Designing a nanobody against an aspartate transaminase

The starting design was a 113-residue nanobody (VHH) with no well-defined position on its target, an aspartate transaminase from Hyphomicrobiales. All structures and binding effects here are computed estimates that only experiments could confirm.

Target: MTEGAKTFARRSELMARGLAKIPELQFTPPDGAFYAFIGVGNLIGRKTPDGTVLADDTAIAAYLLNEFGLSSVPGAAFGSPSFIRLSIAASDAELESACERLAKLVASLSK

Starting nanobody: EVQLVESGGGVVQPGGSLRLSCVASRIPIATHMFAWYRQTPGNQRDWLATIDFPSDADYADSVKGRFTVSRDNAKNTVYLQMNSLRPEDTALYYCRDLTGTYWGQGTLVTVSS

Structure prediction before any mutation:
Amino acid sequence: MTEGAKTFARRSELMARGLAKIPELQFTPPDGAFYAFIGVGNLIGRKTPDGTVLADDTAIAAYLLNEFGLSSVPGAAFGSPSFIRLSIAASDAELESACERLAKLVASLSK
Amino acid sequence: EVQLVESGGGVVQPGGSLRLSCVASRIPIATHMFAWYRQTPGNQRDWLATIDFPSDADYADSVKGRFTVSRDNAKNTVYLQMNSLRPEDTALYYCRDLTGTYWGQGTLVTVSS
């Protein structure tokens, strides 16, 4: 296994373990890609603590960035509504932090 | 075609033990990651444990030390051993193939005196 392939396999496993703890999100481990695609359809229509309804993936991506500091690309920007895209070209610590921020975002929402 | 079937749920007294099974059809479990969850009515599913390849496991704090996840590749089965059960462990328990993104149908565990 090349050094690059070993690194992506480890990051893929780290992301899968972290995202498994957030069953509201849909996730397939990356297959050698630099991006994780995360299904957020189960969050659409939920409310932030101030009562704002997150009506689509763009609103979710904005909330994630503004309140939890995690940058993502909403699926509307690449023709896949109800998804967001995250880079996994990051350190282990950064990927762990991303999973923690996603968990905090989901925990903050109410039906 | 691909299926996960949980079994082993039932009624048990506090302090008791149960072993849940998750039998996979048409999934080669030796190369897949699996996780266990539980759900009470009106709530989201809670993550409990993950088993990675070959047998590395991780646990939620609420079950660490009481629950053990394992696999038997020859039987294509993932297990959740639940010891020292408490009334708050009462739930519908699900297994999930994290690699293939499949869910089982769930098996009910009731812990009551």

Residues are numbered sequentially along each chain, not by an antibody scheme. In each round, a script made changes to the template, meaning the best design so far.

Round 1. D52L replaced an aspartate in the binder's CDR2 loop, which had no reliable contacts as yet. Against the starting design, the predicted advantage went to the variant by a wide margin, and it became the template. Leu52 rested against Arg17, on a target helix. Leucine probably suited the hydrocarbon stem of that arginine, and removing a negative charge near the target's Glu13 may also have helped.

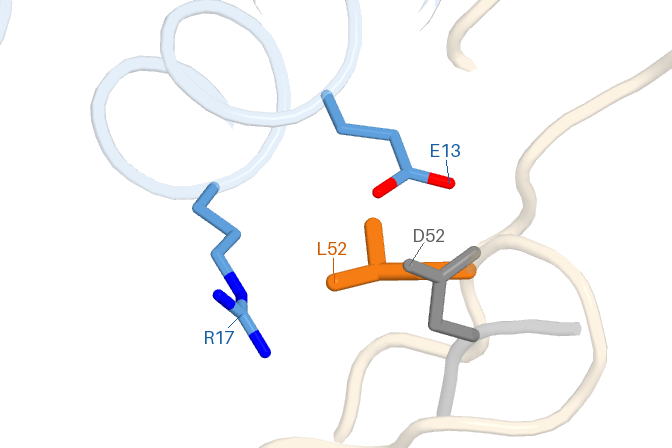
D52L beside target Glu13 and Arg17, with the old side chain in gray, the new one in orange and target residues in blue. These views use one predicted model apiece and draw its polar contacts as dashes; some don't hold up in repeat predictions, and the text doesn't count them.

Round 2. F53Y changed a CDR2 residue that grazed target Glu13, and T101H a CDR3 residue that lay against target Phe27. Together they made no real difference to predicted binding, so the template stayed. Tyr53 still only grazed Glu13. His101 touched the target loop from Phe27 to Pro29 and hydrogen-bonded to the backbone of Phe27 and Thr28, but these extra contacts brought no net gain.

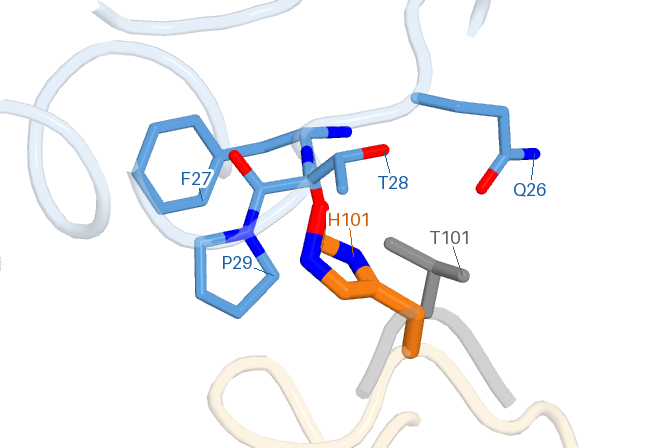
T101H beside target Gln26, Phe27, Thr28 and Pro29.

Round 3. L52E put a negative charge in place of the leucine resting on target Arg17. The variant's predicted affinity sank far below the template's. It had no settled position on the target. Glutamate might have paired with the arginine, but like the original aspartate it probably fared poorly so near target Glu13.

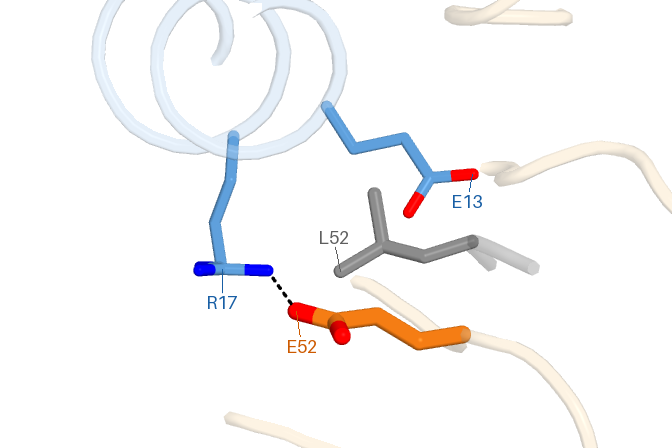
L52E beside target Glu13 and Arg17.

Round 4. T50F, L52K and D56Q all fell in CDR2, where Thr50 brushed target Ala20, Leu52 leaned on Arg17 and Asp56 just reached it. After these changes, the binder showed a large loss in predicted affinity. Phe50 met Arg17, Lys52 formed a salt bridge with Glu13, and Gln56 grazed Glu13. The binder's Gln44 also gained a hydrogen bond to target Glu24. These plausible contacts did not explain the loss.

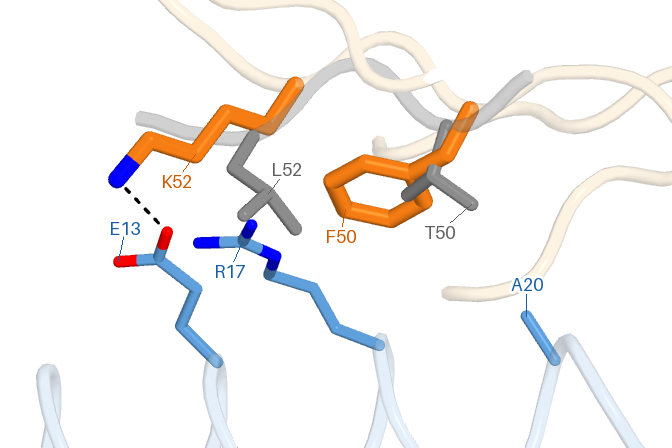
L52K and T50F beside target Glu13, Arg17 and Ala20.

Round 5. M33N altered a CDR1 methionine lying on target Glu13 and Ala16, while L52R replaced the leucine on Arg17. Following these changes, the complex showed severely impaired binding in the model. No dependable pose remained. Both changes traded hydrophobic side chains for polar ones, which may have stripped the helix of its cover.

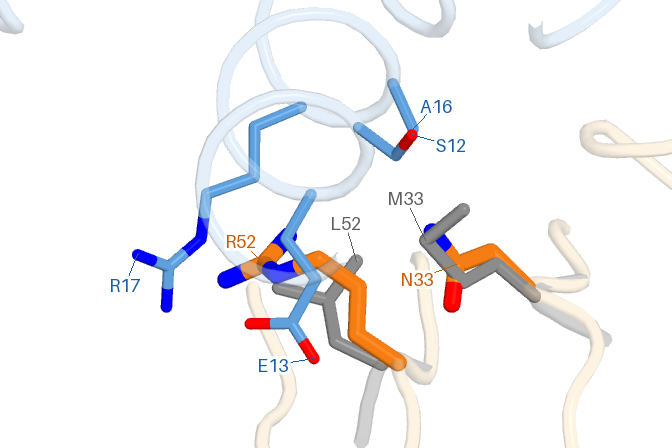
L52R and M33N, laid onto the template's pose, beside target Glu13, Ala16 and Arg17.

Round 6. R96Y and T101V changed CDR3, where Arg96 hydrogen-bonded to the backbone of target Leu25 and Thr101 touched Phe27. The comparison of predicted binding strongly favored the template. The variant could not be placed reliably. Tyrosine lacks arginine's flexible reach and multiple hydrogen-bond donors, a possible cause, though the valine may have contributed.

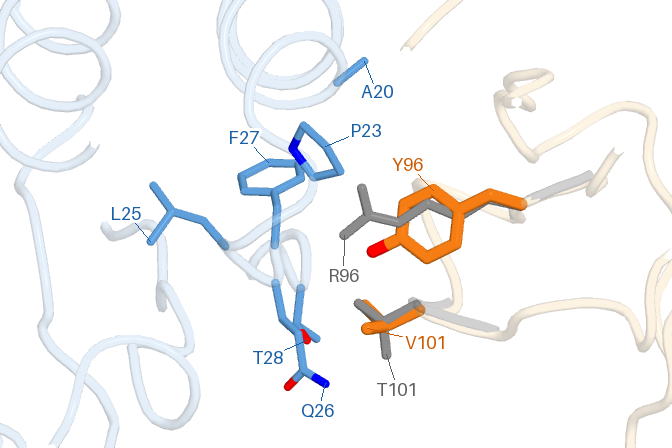
R96Y and T101V, laid onto the template's pose, beside target Leu25, Gln26 and Phe27.

Round 7. F53M and D56W replaced light contacts with target Glu13 and Arg17, and R96K replaced the arginine bonded to Leu25. The trio was predicted to impair binding badly. Its position on the target was unresolved. Lysine kept the positive charge, so arginine's shape may have mattered, but the bulky tryptophan was another suspect.

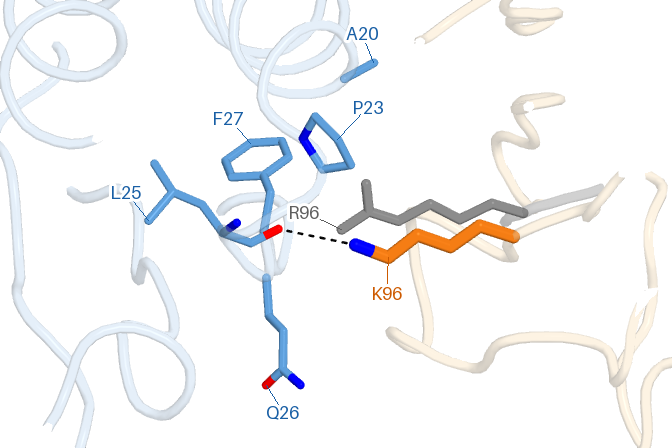
R96K beside target Pro23, Leu25 and Phe27.

Round 8. L52W enlarged the side chain on target Arg17, and T101I made the one on Phe27 hydrophobic. The variant's computed affinity fell well below the template's. No clear pose emerged. Tryptophan may have crowded the helix, or isoleucine may have been a poor partner for the loop's polar backbone.

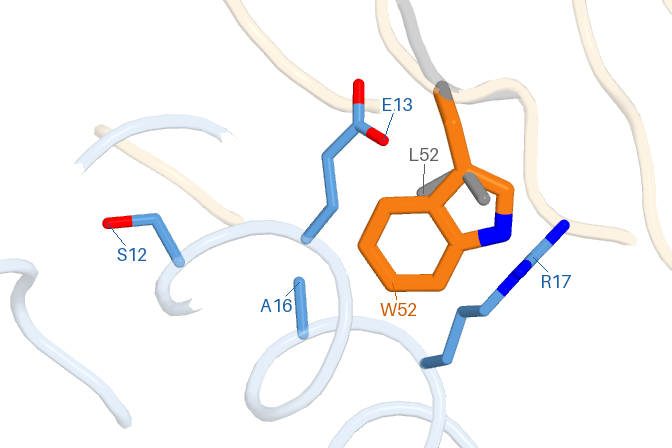
L52W, laid onto the template's pose, beside target Glu13, Ala16 and Arg17.

Round 9. R96Y, L98V and T99M changed the CDR3 residues contacting target Leu25, Ala20 and Pro29, respectively. Afterward, the binder showed a steep drop in predicted affinity. It again lacked a defined position. Besides losing the arginine, it had a shorter side chain at 98 that may not have reached the small Ala20.

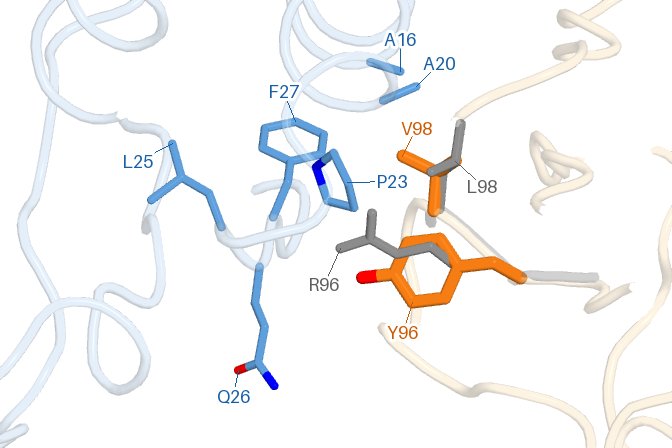
R96Y and L98V, laid onto the template's pose, beside target Ala20, Pro23 and Leu25.

Round 10. F53M, D58P and R96Q replaced a light touch on target Glu13, a salt bridge with Arg17 and the hydrogen bond to Leu25. The modelled complex showed much weaker binding. The nanobody found no consistent placement. Two polar anchors had changed at once, and proline could also have distorted CDR2, so the cause remained uncertain.

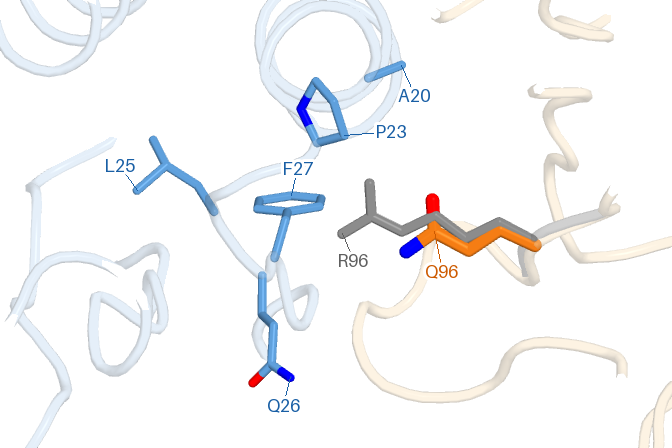
R96Q, laid onto the template's pose, beside target Pro23, Leu25 and Phe27.

Round 11. L52M and D58G changed two binder residues pressed against target Arg17, the aspartate also pairing with its charge. The predicted advantage lay heavily with the template. The variant had no trustworthy pose. Methionine kept position 52 hydrophobic, making the lost salt bridge a reasonable suspect, though neither change was tested alone.

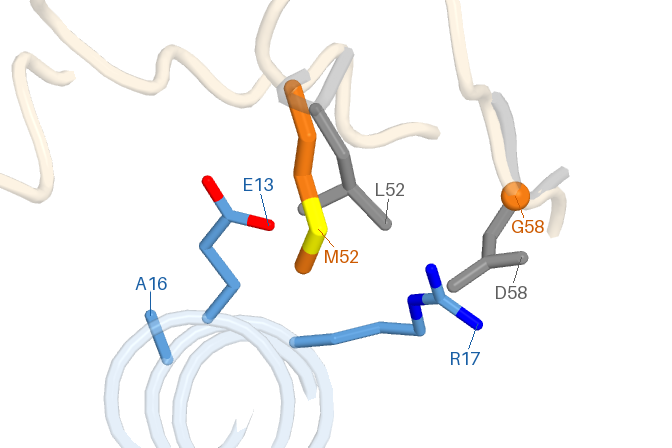
L52M and D58G beside target Glu13, Ala16 and Arg17.

Round 12. F53V shrank the residue grazing target Glu13, and G100A added a methyl group at a CDR3 position with no lasting target contact. The pair improved predicted binding and was carried into a new template. Val53 still grazed Glu13 and Ala100 still made no stable contact, so their contacts offered no explanation. Alanine might have stiffened the loop, or valine might have fitted CDR2 better.

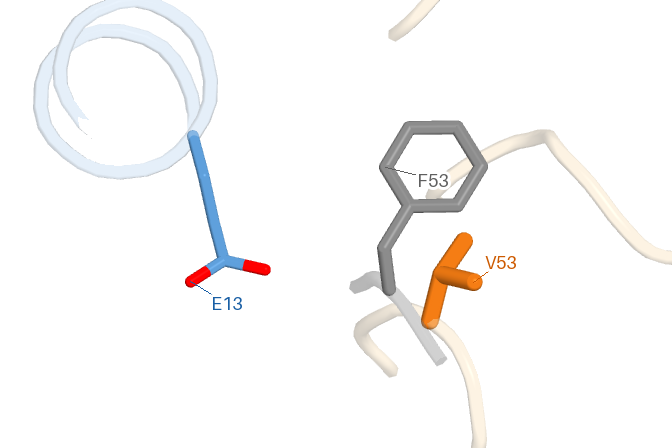
F53V beside target Glu13.

Round 13. L52I, V53A and T101V came next. In this template, Leu52 lay on target Glu13 and Arg17, Val53 brushed Glu13, and Thr101 hydrogen-bonded to the backbone of Phe27. The variant's predicted affinity dropped below the template's. Ile52 kept both contacts, Ala53 lost its hold, and Val101 rested on Gln26 instead. Valine has no hydroxyl to bond with the backbone, which may account for part of the loss.

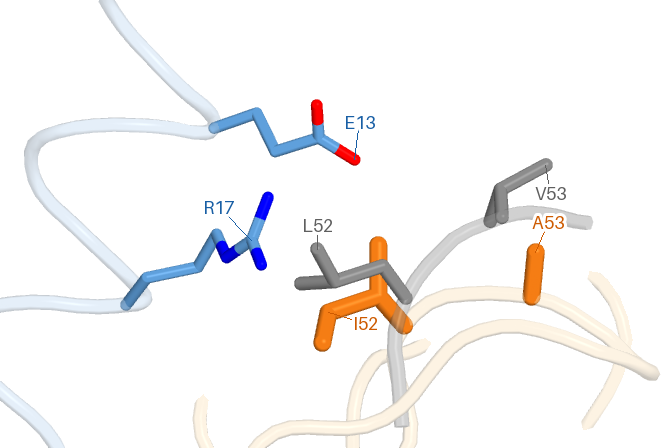
L52I and V53A beside target Glu13 and Arg17.

Round 14. T50V swapped a hydroxyl for a methyl group on the binder residue skimming target Ala20. After this change, the binder showed a loss in predicted affinity. Val50 sat more firmly against Ala20, so the contacts did not account for the result. The hydroxyl may have served a purpose within the nanobody itself.

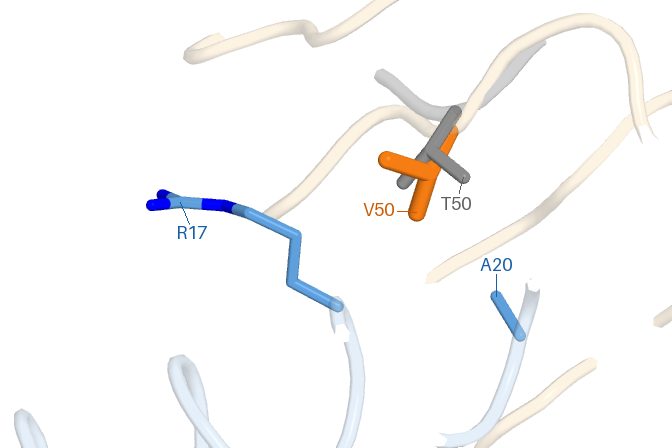
T50V beside target Arg17 and Ala20.

Round 15. D58E lengthened the salt-bridge partner of target Arg17, T99A trimmed a residue grazing Pro29, and T101V replaced the threonine bonded to Phe27. The resulting complex showed impaired binding in the model. Glu58 paired with both Arg17 and Lys21, Ala99 skimmed Phe27 to Pro29, and Val101 lay on Gln26. The backbone bond was gone, as was the contact between binder Met33 and target Glu13, and these losses may have outweighed the extra salt bridge.

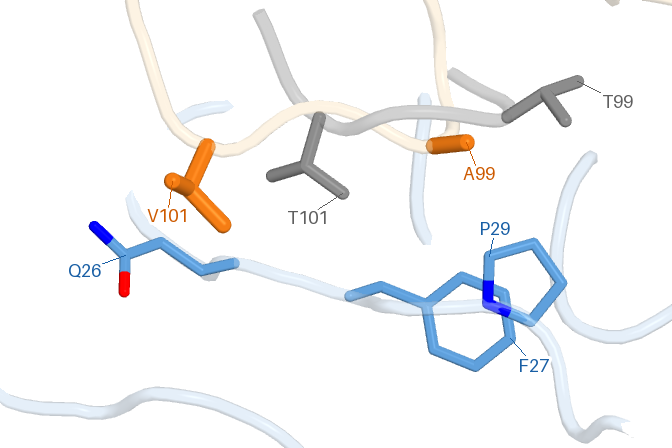
T101V and T99A, with the old binder laid onto the new pose, beside target Gln26, Phe27 and Pro29.

Round 16. V53I, T99N and T101N replaced light contacts with target Glu13 and Pro29 and the backbone bond to Phe27. Against the template, the predicted advantage went to the variant, and all three changes were kept. Ile53 grazed Glu13, Asn99 brushed Thr28 and Pro29, and Asn101 lay against Phe27 without the hydrogen bond. That bond was evidently dispensable. Small polar side chains may have suited this loop, but the contacts did not single out a cause.

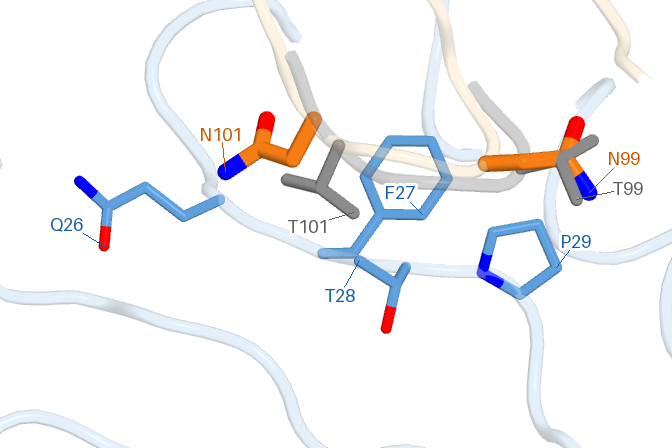
T101N and T99N beside target Phe27, Thr28 and Pro29.

Round 17. N101Q lengthened the binder side chain on target Phe27 by one carbon. It left predicted binding about the same, and the template stood. Gln101 touched Gln26 and Phe27 and restored a hydrogen bond to the Phe27 backbone. The cost of ordering a longer side chain may have offset that bond.

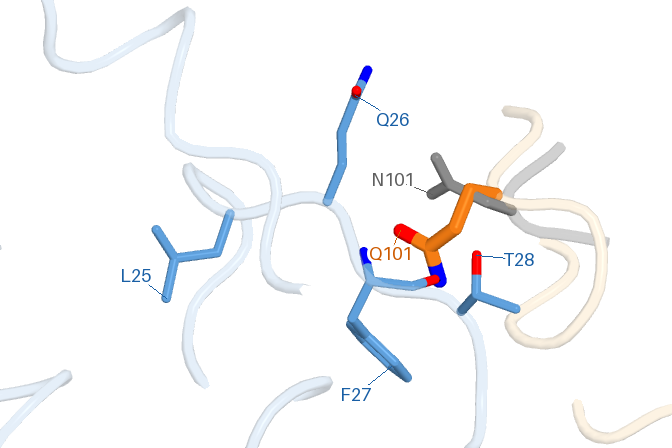
N101Q beside target Gln26 and Phe27.

Round 18. T50V changed the residue skimming target Ala20, and R96M removed the arginine bonded to Leu25. The variant's predicted affinity fell below the template's. Val50 met Arg17 and Ala20, and binder Asp58 gained a salt bridge with target Lys21, but Met96 made no lasting contact. The missing hydrogen bond probably mattered, although T50V alone had already hurt an earlier template.

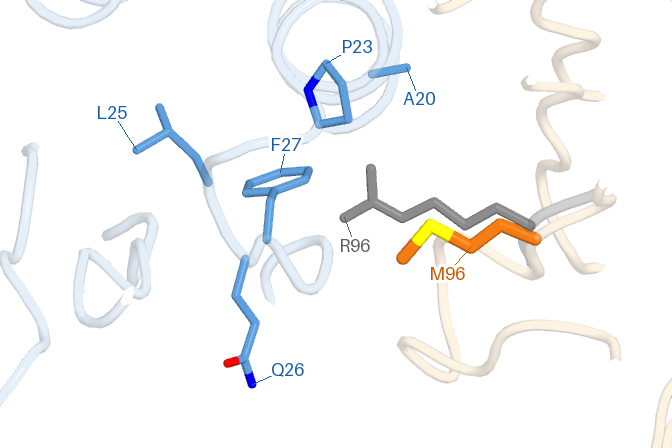
R96M beside target Pro23, Leu25 and Phe27.

The best design was the template from round 16, carrying D52L, F53I, T99N, G100A and T101N relative to the start. It had a well-defined modelled interface and was predicted to bind far better than the starting nanobody.

Final nanobody: EVQLVESGGGVVQPGGSLRLSCVASRIPIATHMFAWYRQTPGNQRDWLATILIPSDADYADSVKGRFTVSRDNAKNTVYLQMNSLRPEDTALYYCRDLNANYWGQGTLVTVSS

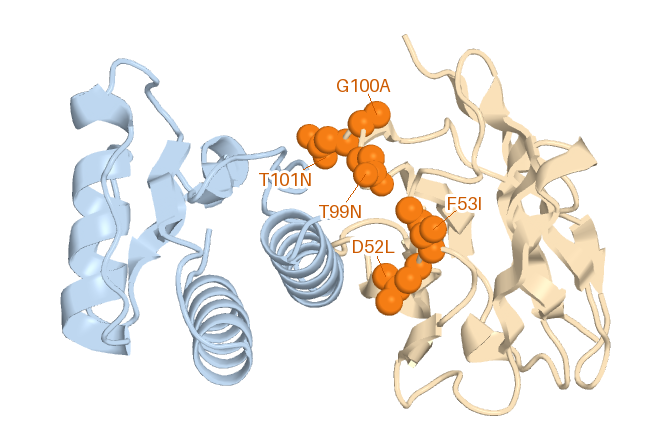
The final complex, with the target in pale blue, the binder in pale orange and the side chains that differ from the start as orange spheres.

The predictions favor a binder that covers the target's helix from Glu13 to Lys21 and the following loop through Pro29. On the helix, they favor hydrophobic packing with one charge pair: binder Met33 on target Glu13 and Ala16 (also reaching Pro29), Leu98 on Ala20, and Asp58 paired with Arg17. Leucine at binder position 52 gave a large predicted gain by itself, although it was not among the final model's main contacts. The nanobody's framework shares the work, with Tyr37 bonding to the backbone of target Ala20, Trp47 covering Ala20 and Lys21, and Tyr37, Arg45 and Trp103 surrounding Pro23.

Along the loop, the predictions favor binder Arg96 bonded to the backbone of target Leu25, and a polar residue such as asparagine or glutamine at 101 against Phe27. They argue against charge at binder position 52 and valine at 50. Replacing Arg96 or Asp58, or making 101 hydrophobic, always accompanied a predicted loss, though only ever alongside other changes. Extra contacts alone were a poor guide to predicted affinity on this surface.